Engineer: The site on our target, an ArsD family arsenic metallochaperone from Clostridia, mixes oily and charged side chains. How does a minibinder cover the first kind without stranding the second?

The target sequence: MEAKKDNSEIVVYENNDEVADSIELRRFNKLCKILESKNICIKRYSFVEDREQFRQNKDLWHLICCAGIDMLPATYVNGKIEKIEGYPTKKDIYRWMSDV

The 77-residue starting binder: PSFLERLLRMSAEDGMSALIQAFLDRADELKRKLESGEISEEEYRELRREAFRELRAVQAELMRAERERRLRRSARQ

Here is the predicted structure of the unmutated complex.
């Protein structure tokens, strides 16, 4: 199980980094820095700044149009949606890495 | 007809898609003004924030209207 953790692709699609500062965003930023020091890279795409990456994910784009912008942040793991309406926690990340 | 009225005439998904595209177009317009120097970086952030608040306000209206339509359909069945 441990040998596969480094190959997990975790992608977080964020609705807006222009909205009011949030505790969840600050926590996730700190988590990403810790994970980076452990050579665990979380990809992050901003709704406005990375719209090409959003549109490449047709499943996500459809979901946003159906549920509205507040379904973000949304997390995909190896191409499958695993979380909406919140940033991943440390527990989420390690669970997904062990499940892959 | 107003922008909201036009969106309400569409399907819920199409109306939301059109609303989102309008916000992205506005964000692009604001970015161009920033790059040309017409607005400052502080003005850009404030106007972007205002545009996003407007997106959420209109989204709430679209979602309310869709909820009402679903309730009327359920009551007829």
């Amino acid at each position: 199980m441990e040998a596969k953790k480094d190959n997990s692709e975790i992608v977080v699609y964020e609705n807006n980094d222009e909205v009011a500062d949030s505790i969840e965003l600050r926590r996730f930023n700190k988590l990403c820095k810790i994970l980076e020091s452990k050579n665990i890279c979380i990809k992050r795409y901003s709704f406005v700044e990375d719209r090409e990456q959003f549109r490449q994910n047709k499943d996500l784009w459809h979901l946003i149009c159906c549920a509205g912008i507040d379904m973000l942040p949304a997390t995909y793991v190896n191409g499958k949606i695993e979380k909406i309406e919140g940033y991943p926690t440390k527990k989420d990340i390690y669970r997904w890495m062990s499940d892959v | 007809p107003s922008f909201l009225e036009r969106l309400l005439r569409m399907s819920a998904e199409d109306g939301m898609s059109a609303l989102i595209q309008a916000f992205l177009d506005r964000a692009d317009e604001l970015k161009r003004k920033l790059e040309s120097g017409e607005i400052s970086e502080e003005e850009y952030r404030e106007l972007r924030r205002e545009a996003f608040r407007e997106l959420r306000a209109v989204q709430a209206e679209l979602m309310r209207a869709e909820r009402e339509r679903r309730l009327r359909r359920s009551a007829r069945q």

Analyst: Through its second and third helices, which face the site. Every structure and binding outcome here is computed, and none is measured. Each mutant carries edits to the binder and is compared with the template, the best design so far.

Engineer: Take I20V with F23L. Binder Ile20 rests on target Phe47 and Trp61, and binder Phe23 on Phe47 and Val48. Keep or toss?

Analyst: Toss; predicted binding is far worse, with no reliable placement on the target. Both side chains shrink, probably leaving that hydrophobic patch poorly covered.

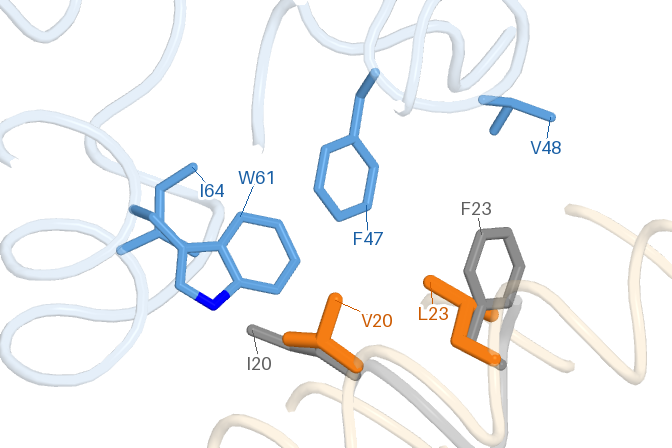
I20V and F23L near target Phe47, Val48 and Trp61, with old side chains gray, new ones orange and target residues blue. Here and below, any dashes link polar atoms that lie close in one sampled model; the discussion ignores those that don't recur across predictions.

Engineer: I can only afford mutants that improve binding. Does F23I, R45Q, L55R qualify? Besides Phe23, it changes binder Arg45, which has no lasting contact, and Leu55, which grazes target Ile69.

Analyst: It doesn't; predicted binding plunges and the pose is uncertain. Losing the ring or putting a charge beside Ile69 could each be responsible.

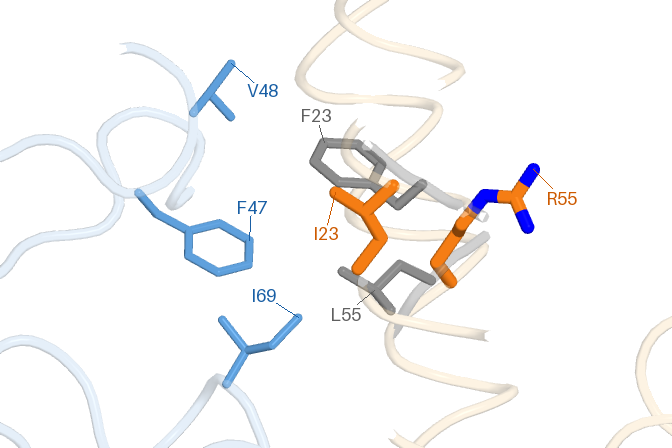
F23I and L55R with target Phe47, Val48 and Ile69.

Engineer: Would binding stay the same with M16T, D28E and F52S? Binder Met16 lies against target Cys65, Asp28 pairs with target Arg51, and Phe52 covers target Ile69.

Analyst: No, it is predicted to fall sharply, without a dependable pose. Glutamate retains the charge, so I suspect the two lost hydrophobic side chains.

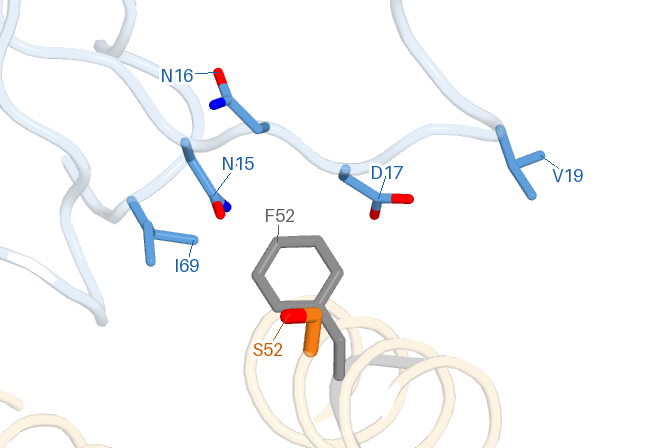
F52S near target Asn15, Val19 and Ile69.

Engineer: Keep or toss Q21E, R49N, R56E? Binder Gln21 hydrogen-bonds to target Arg55, Arg49 has no regular partner, and Arg56 forms a salt bridge with target Asp70.

Analyst: Toss; modelled binding worsens. Binder Glu21 pairs with target Arg51 and Arg55, and Asn49 skims target Glu18 and Val19. But Glu56 now faces Asp70, and that repulsion may outweigh the gains.

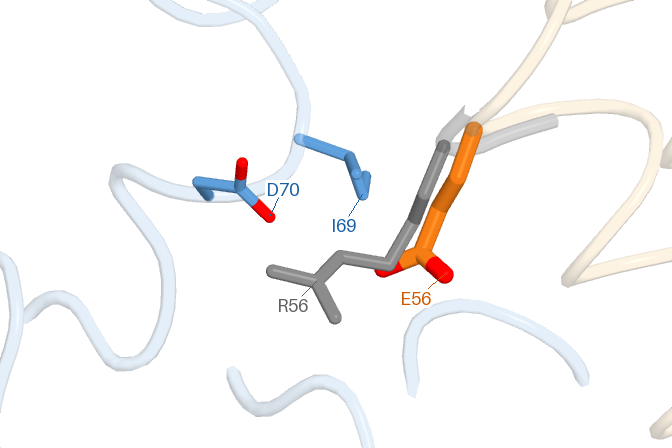
R56E beside target Ile69 and Asp70.

Engineer: Does S17P with F52S earn a place in the budget? Binder Ser17 just brushes target Cys65, and Phe52 sits on Ile69.

Analyst: It doesn't; predicted binding goes down. Binder Pro17 meets Cys65, but Glu13 stops doing so, and Ser52 holds no steady contact. Serine is probably too small to replace the ring, and proline may strain the helix.

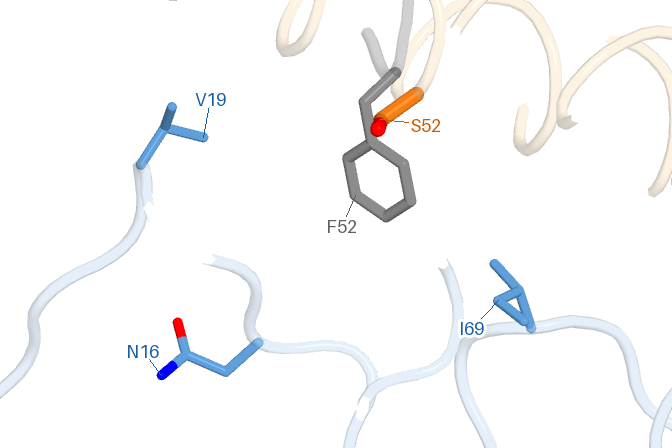
F52S with target Asn16, Val19 and Ile69.

Engineer: If M16I and R56W were the only differences, would binding hold level? The old residues touch target Cys65 and Asp70, respectively.

Analyst: No, the prediction drops steeply and gives no trustworthy pose. Tryptophan cannot form the salt bridge, and branched isoleucine may fit less well than flexible methionine.

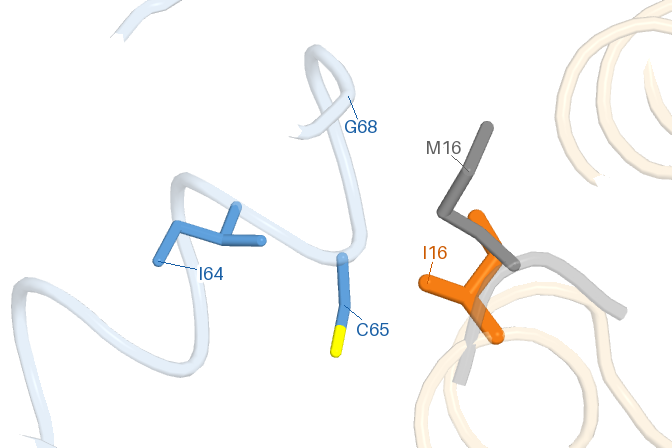
M16I near target Ile64, Cys65 and Gly68.

Engineer: I20M, L24I, R56H: keep or toss? Binder Leu24 touches target Phe47, Val48 and Arg51, while Ile20 meets Phe47 and Trp61, and Arg56 meets Asp70.

Analyst: Toss; expected binding weakens. Binder Met20 additionally reaches target Ile64 and Ile69, Ile24 trades Val48 for Trp61, and His56 hydrogen-bonds to Asp70. The lost salt bridge may matter, but these richer contacts don't readily explain the decline.

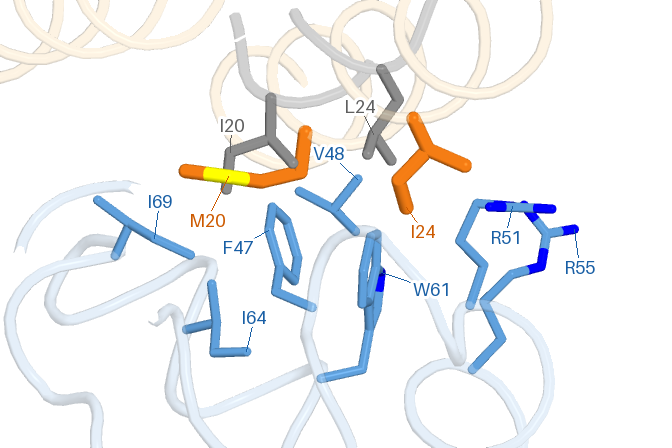
I20M and L24I among target Phe47, Val48, Arg51, Trp61, Ile64 and Ile69.

Engineer: Is F23Y with L24Q worth funding? Both old residues lie on target Phe47 and Val48, and Leu24 also on Arg51.

Analyst: No; predicted binding declines. Binder Gln24 hydrogen-bonds to the Phe47 backbone and Tyr23 still touches Phe47, but both leave Val48. Polar groups seem a poor exchange for covering that valine.

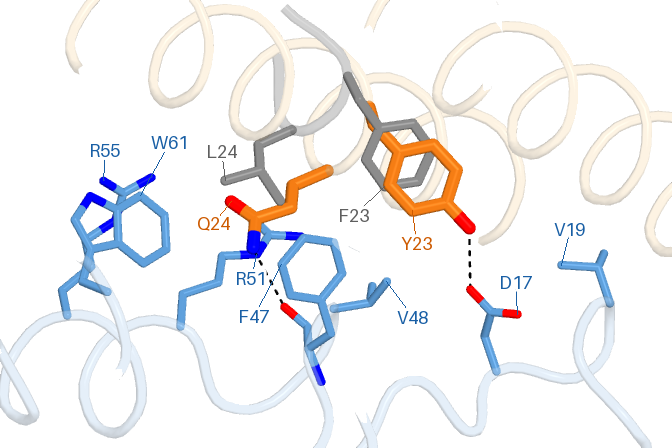
L24Q and F23Y around target Phe47, Val48 and Arg51.

Engineer: Would M16Y, F52M and L55M leave binding unchanged? Binder Met16 contacts target Cys65, Phe52 contacts Ile69, and Leu55 only just reaches Ile69.

Analyst: No, it is expected to decrease. Tyr16 spans target Cys65 and Cys66, Met52 turns to Phe47, and Met55 takes up Ile69. Elsewhere, binder Glu13 loses Cys65 and Leu24 loses Val48, so the new packing may come at the expense of the old.

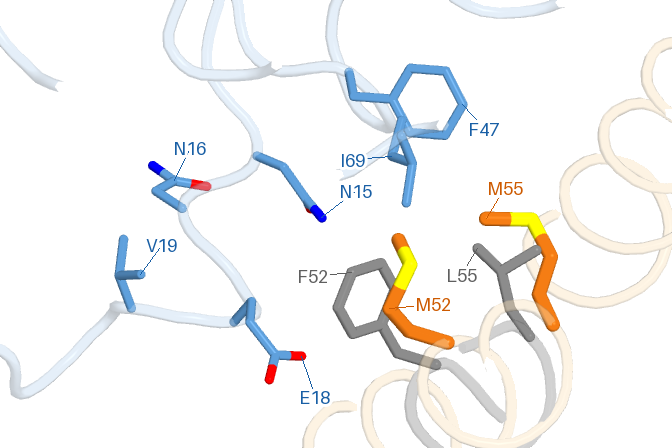
F52M and L55M near target Val19, Phe47 and Ile69.

Engineer: Keep or toss I20Q, F23L, R56F? The first two old residues share target Phe47, and the third pairs with Asp70.

Analyst: Toss; computed binding is much worse, and the placement is unreliable. An amide in the oily patch, a lost ring and a lost charge are all plausible causes.

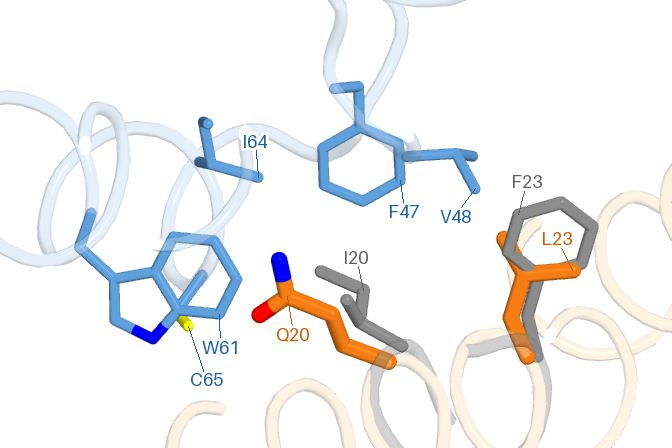
I20Q and F23L overlaid on the template's pose, near target Phe47, Val48 and Trp61.

Engineer: Does L24F, F52Y, E54D qualify for the budget? Binder Leu24 lies on target Phe47, Val48 and Arg51, Phe52 on Ile69, and Glu54 on nothing consistently.

Analyst: It qualifies; predicted binding goes up, making this the template. Phe24 keeps the same partners with a larger surface. Tyr52 retains Ile69, lies along target Asn15, Asp17 and Glu18, and hydrogen-bonds to Asn15 and Glu18. Binder Leu55 settles onto Ile69, while Asp54 stays unengaged. Tyrosine's hydroxyl plausibly suits that polar loop, though the credit can't be divided.

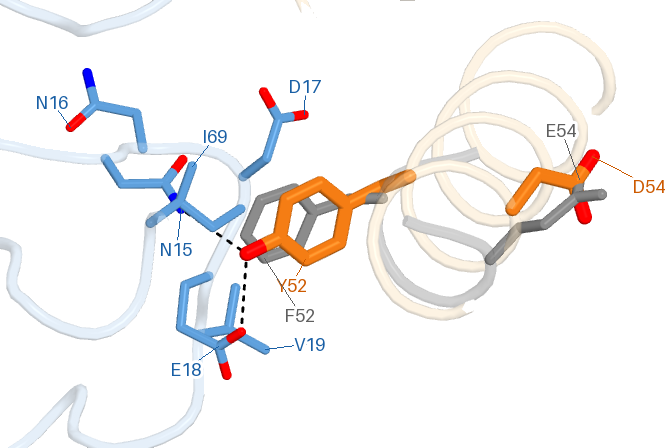
F52Y and E54D with target Asn15, Asp17, Glu18 and Ile69.

Engineer: Would binding be the same with F24L, A27S and Q59V? Binder Phe24 covers target Phe47, Val48 and Arg51, and Ala27 grazes Val48. Gln59 rests on target Gly68 and hydrogen-bonds to the Ile69 backbone.

Analyst: No, it is predicted to fall a long way, with no convincing pose. The starting design docks with Leu24, so the other edits probably contribute; valine's side chain cannot make that hydrogen bond.

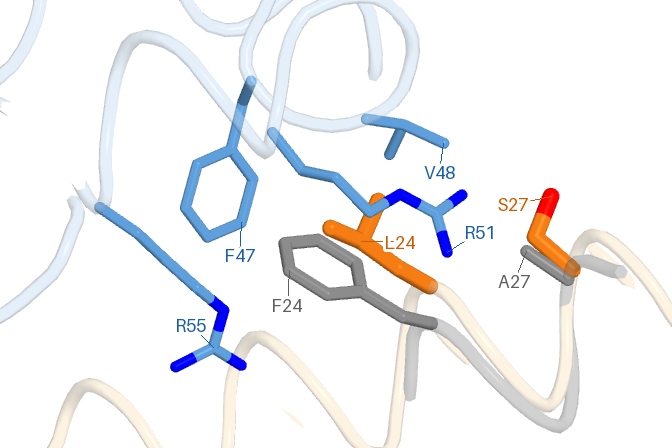
F24L and A27S overlaid on the template's pose, near target Phe47, Val48 and Arg51.

Engineer: I20T with Y52Q: keep or toss? Binder Ile20 sits on target Phe47 and Trp61, and Tyr52 spans the Asn15 loop and Ile69.

Analyst: Toss; modelled binding worsens. Thr20 keeps both partners, but Gln52 retains only a hydrogen bond to Asn15. Polarity alone apparently cannot replace the ring's packing, although threonine may cost something too.

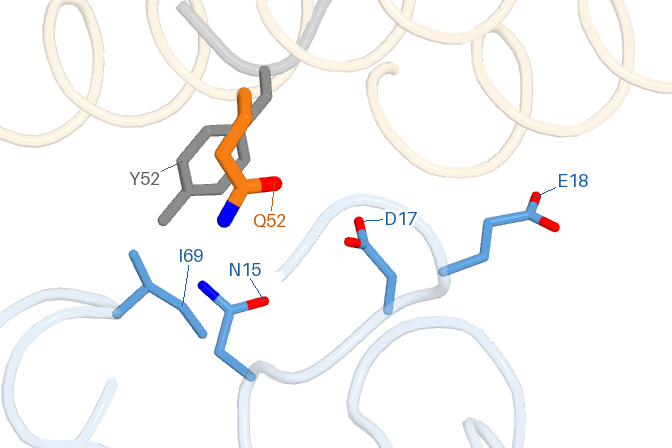
Y52Q with target Asn15, Asp17, Glu18 and Ile69.

Engineer: Should I spend on F24V with A27V? Binder Phe24 touches target Phe47, Val48 and Arg51, and Ala27 is at the edge of Val48.

Analyst: No; predicted binding goes far down. Val24 keeps only Arg51, and Val27 still merely skims Val48. Valine seems too short to cover the patch from position 24, and a new salt bridge from binder Lys31 to target Glu49 doesn't compensate.

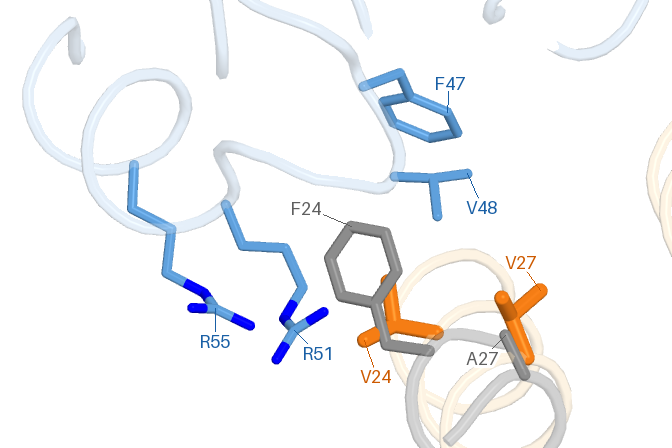
F24V and A27V facing target Phe47, Val48 and Arg51.

Engineer: Would binding stay put under F23K and M63K? Binder Phe23 lies on target Phe47 and Val48, and Met63 on target Ala67.

Analyst: No, a large decrease is predicted, and the pose is in doubt. Both edits bring charge to nonpolar surfaces, where shedding water is likely to be costly.

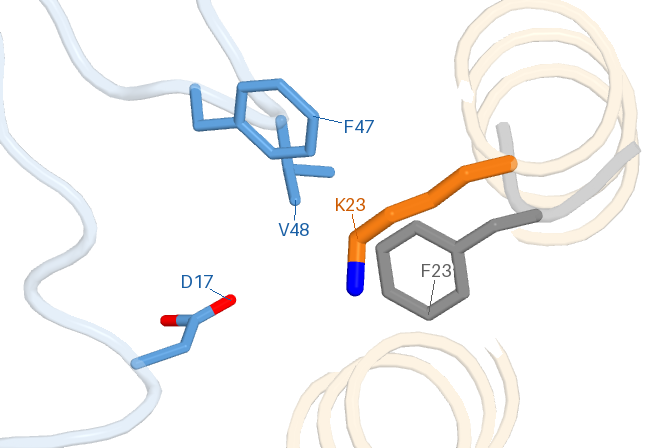
F23K near target Asp17, Phe47 and Val48.

Engineer: Keep or toss R48I with Q59W? In the template, binder Arg48 pairs with target Asp17 and leans on Val48, while Gln59 engages Gly68 and the Ile69 backbone.

Analyst: Toss; expected binding is weaker. Ile48 hardly reaches Val48. Trp59 spreads over target Ile64, Cys65, Gly68 and Ile69, but the binder shifts, and its Phe24 leaves Val48. Added bulk seems not to repay the lost salt bridge and hydrogen bond.

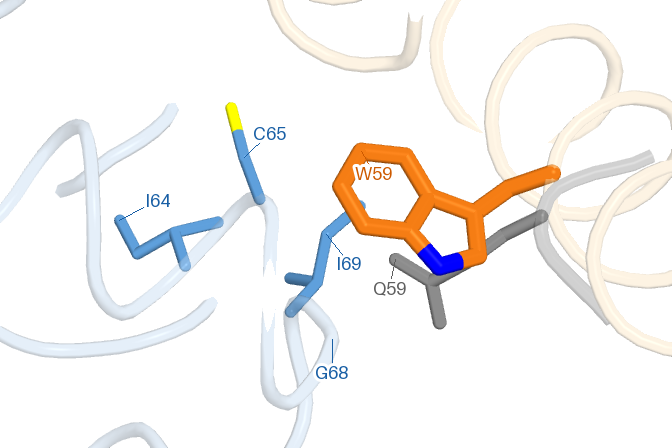
Q59W against target Ile64, Cys65, Gly68 and Ile69.

Engineer: Does S17W, I20G, R56K make the budget? Binder Ser17 lightly touches target Arg55, Trp61 and Cys65. Ile20 rests on Phe47 and Trp61, and Arg56 now bridges target Glu18 and Asp70.

Analyst: It doesn't; predicted binding drops heavily, with no credible placement. Lysine preserves the charge, so I suspect glycine, which removes packing and destabilizes helices, or crowding by tryptophan.

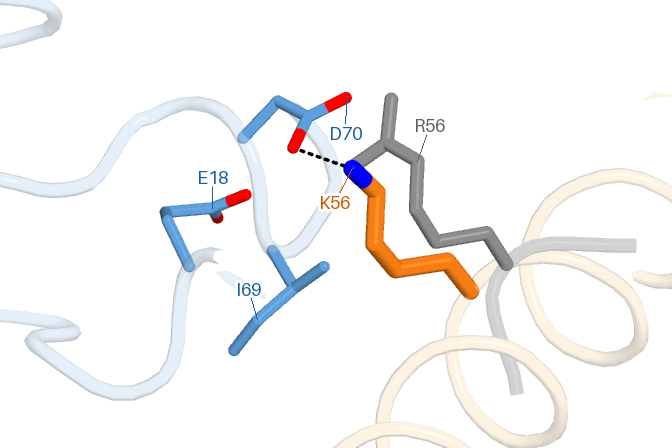
R56K near target Glu18, Ile69 and Asp70.

Engineer: If Q21L and M63F were the only differences, would binding remain the same? Binder Gln21 hydrogen-bonds to target Arg55, and Met63 touches target Ala67.

Analyst: No, it is predicted to increase, so this becomes the template. Leu21 only brushes Arg55, while Phe63 covers target Cys66, Ala67 and Gly68, and binder Glu13 gains Cys66. The flat ring probably suits those small residues, and the hydrogen bond appears dispensable, though neither edit is isolated.

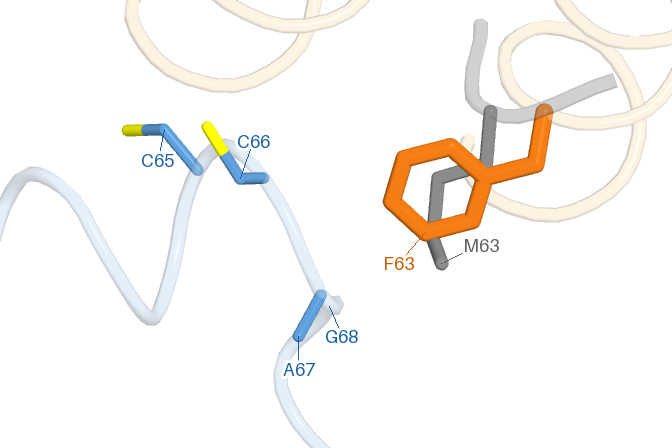
M63F over target Cys65, Cys66, Ala67 and Gly68.

Engineer: Which design comes out best overall?

Analyst: That one, carrying Q21L, L24F, F52Y, E54D and M63F. It is predicted to bind far better than the start, with a confidently modelled interface.

Its sequence: PSFLERLLRMSAEDGMSALILAFFDRADELKRKLESGEISEEEYRELRREAYRDLRAVQAELFRAERERRLRRSARQ

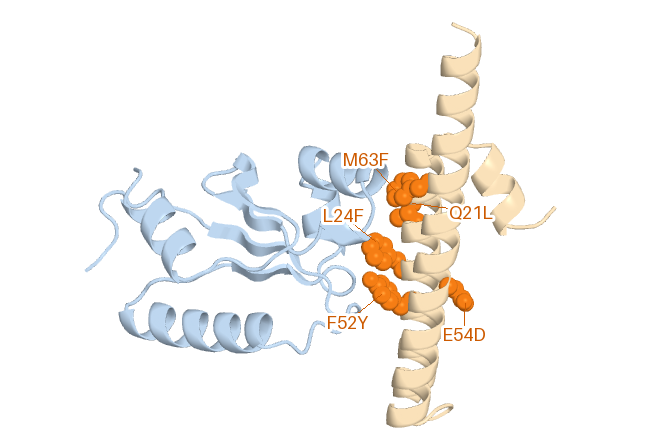
The whole final complex, with the target pale blue, the binder pale orange and side chains that differ from the start as orange spheres.

Engineer: So what does this target want from a binder?

Analyst: The predictions favor a hydrophobic core of binder Ile20, Phe23 and Phe24 over target Phe47, Val48 and Trp61. They favor rings on two further surfaces: binder Tyr52, whose hydroxyl can bond to the target's Asn15 loop, and Phe63, over target Cys66 to Gly68. Binder Met16 and Leu55 add nonpolar cover for target Cys65 and Ile69.

Around these, they favor matched polar partners: binder Asp28 for target Arg51, Arg48 for Asp17, Arg56 for Glu18 and Asp70, Glu13 for His62, and Gln59 for the Ile69 backbone. Since the edits come in groups, the warnings are inferences: avoid shrinking the core or making it polar, dropping the ring at binder position 52, placing an acid opposite target Asp70, or trading an established polar contact at binder positions 48, 56 or 59 for bulk.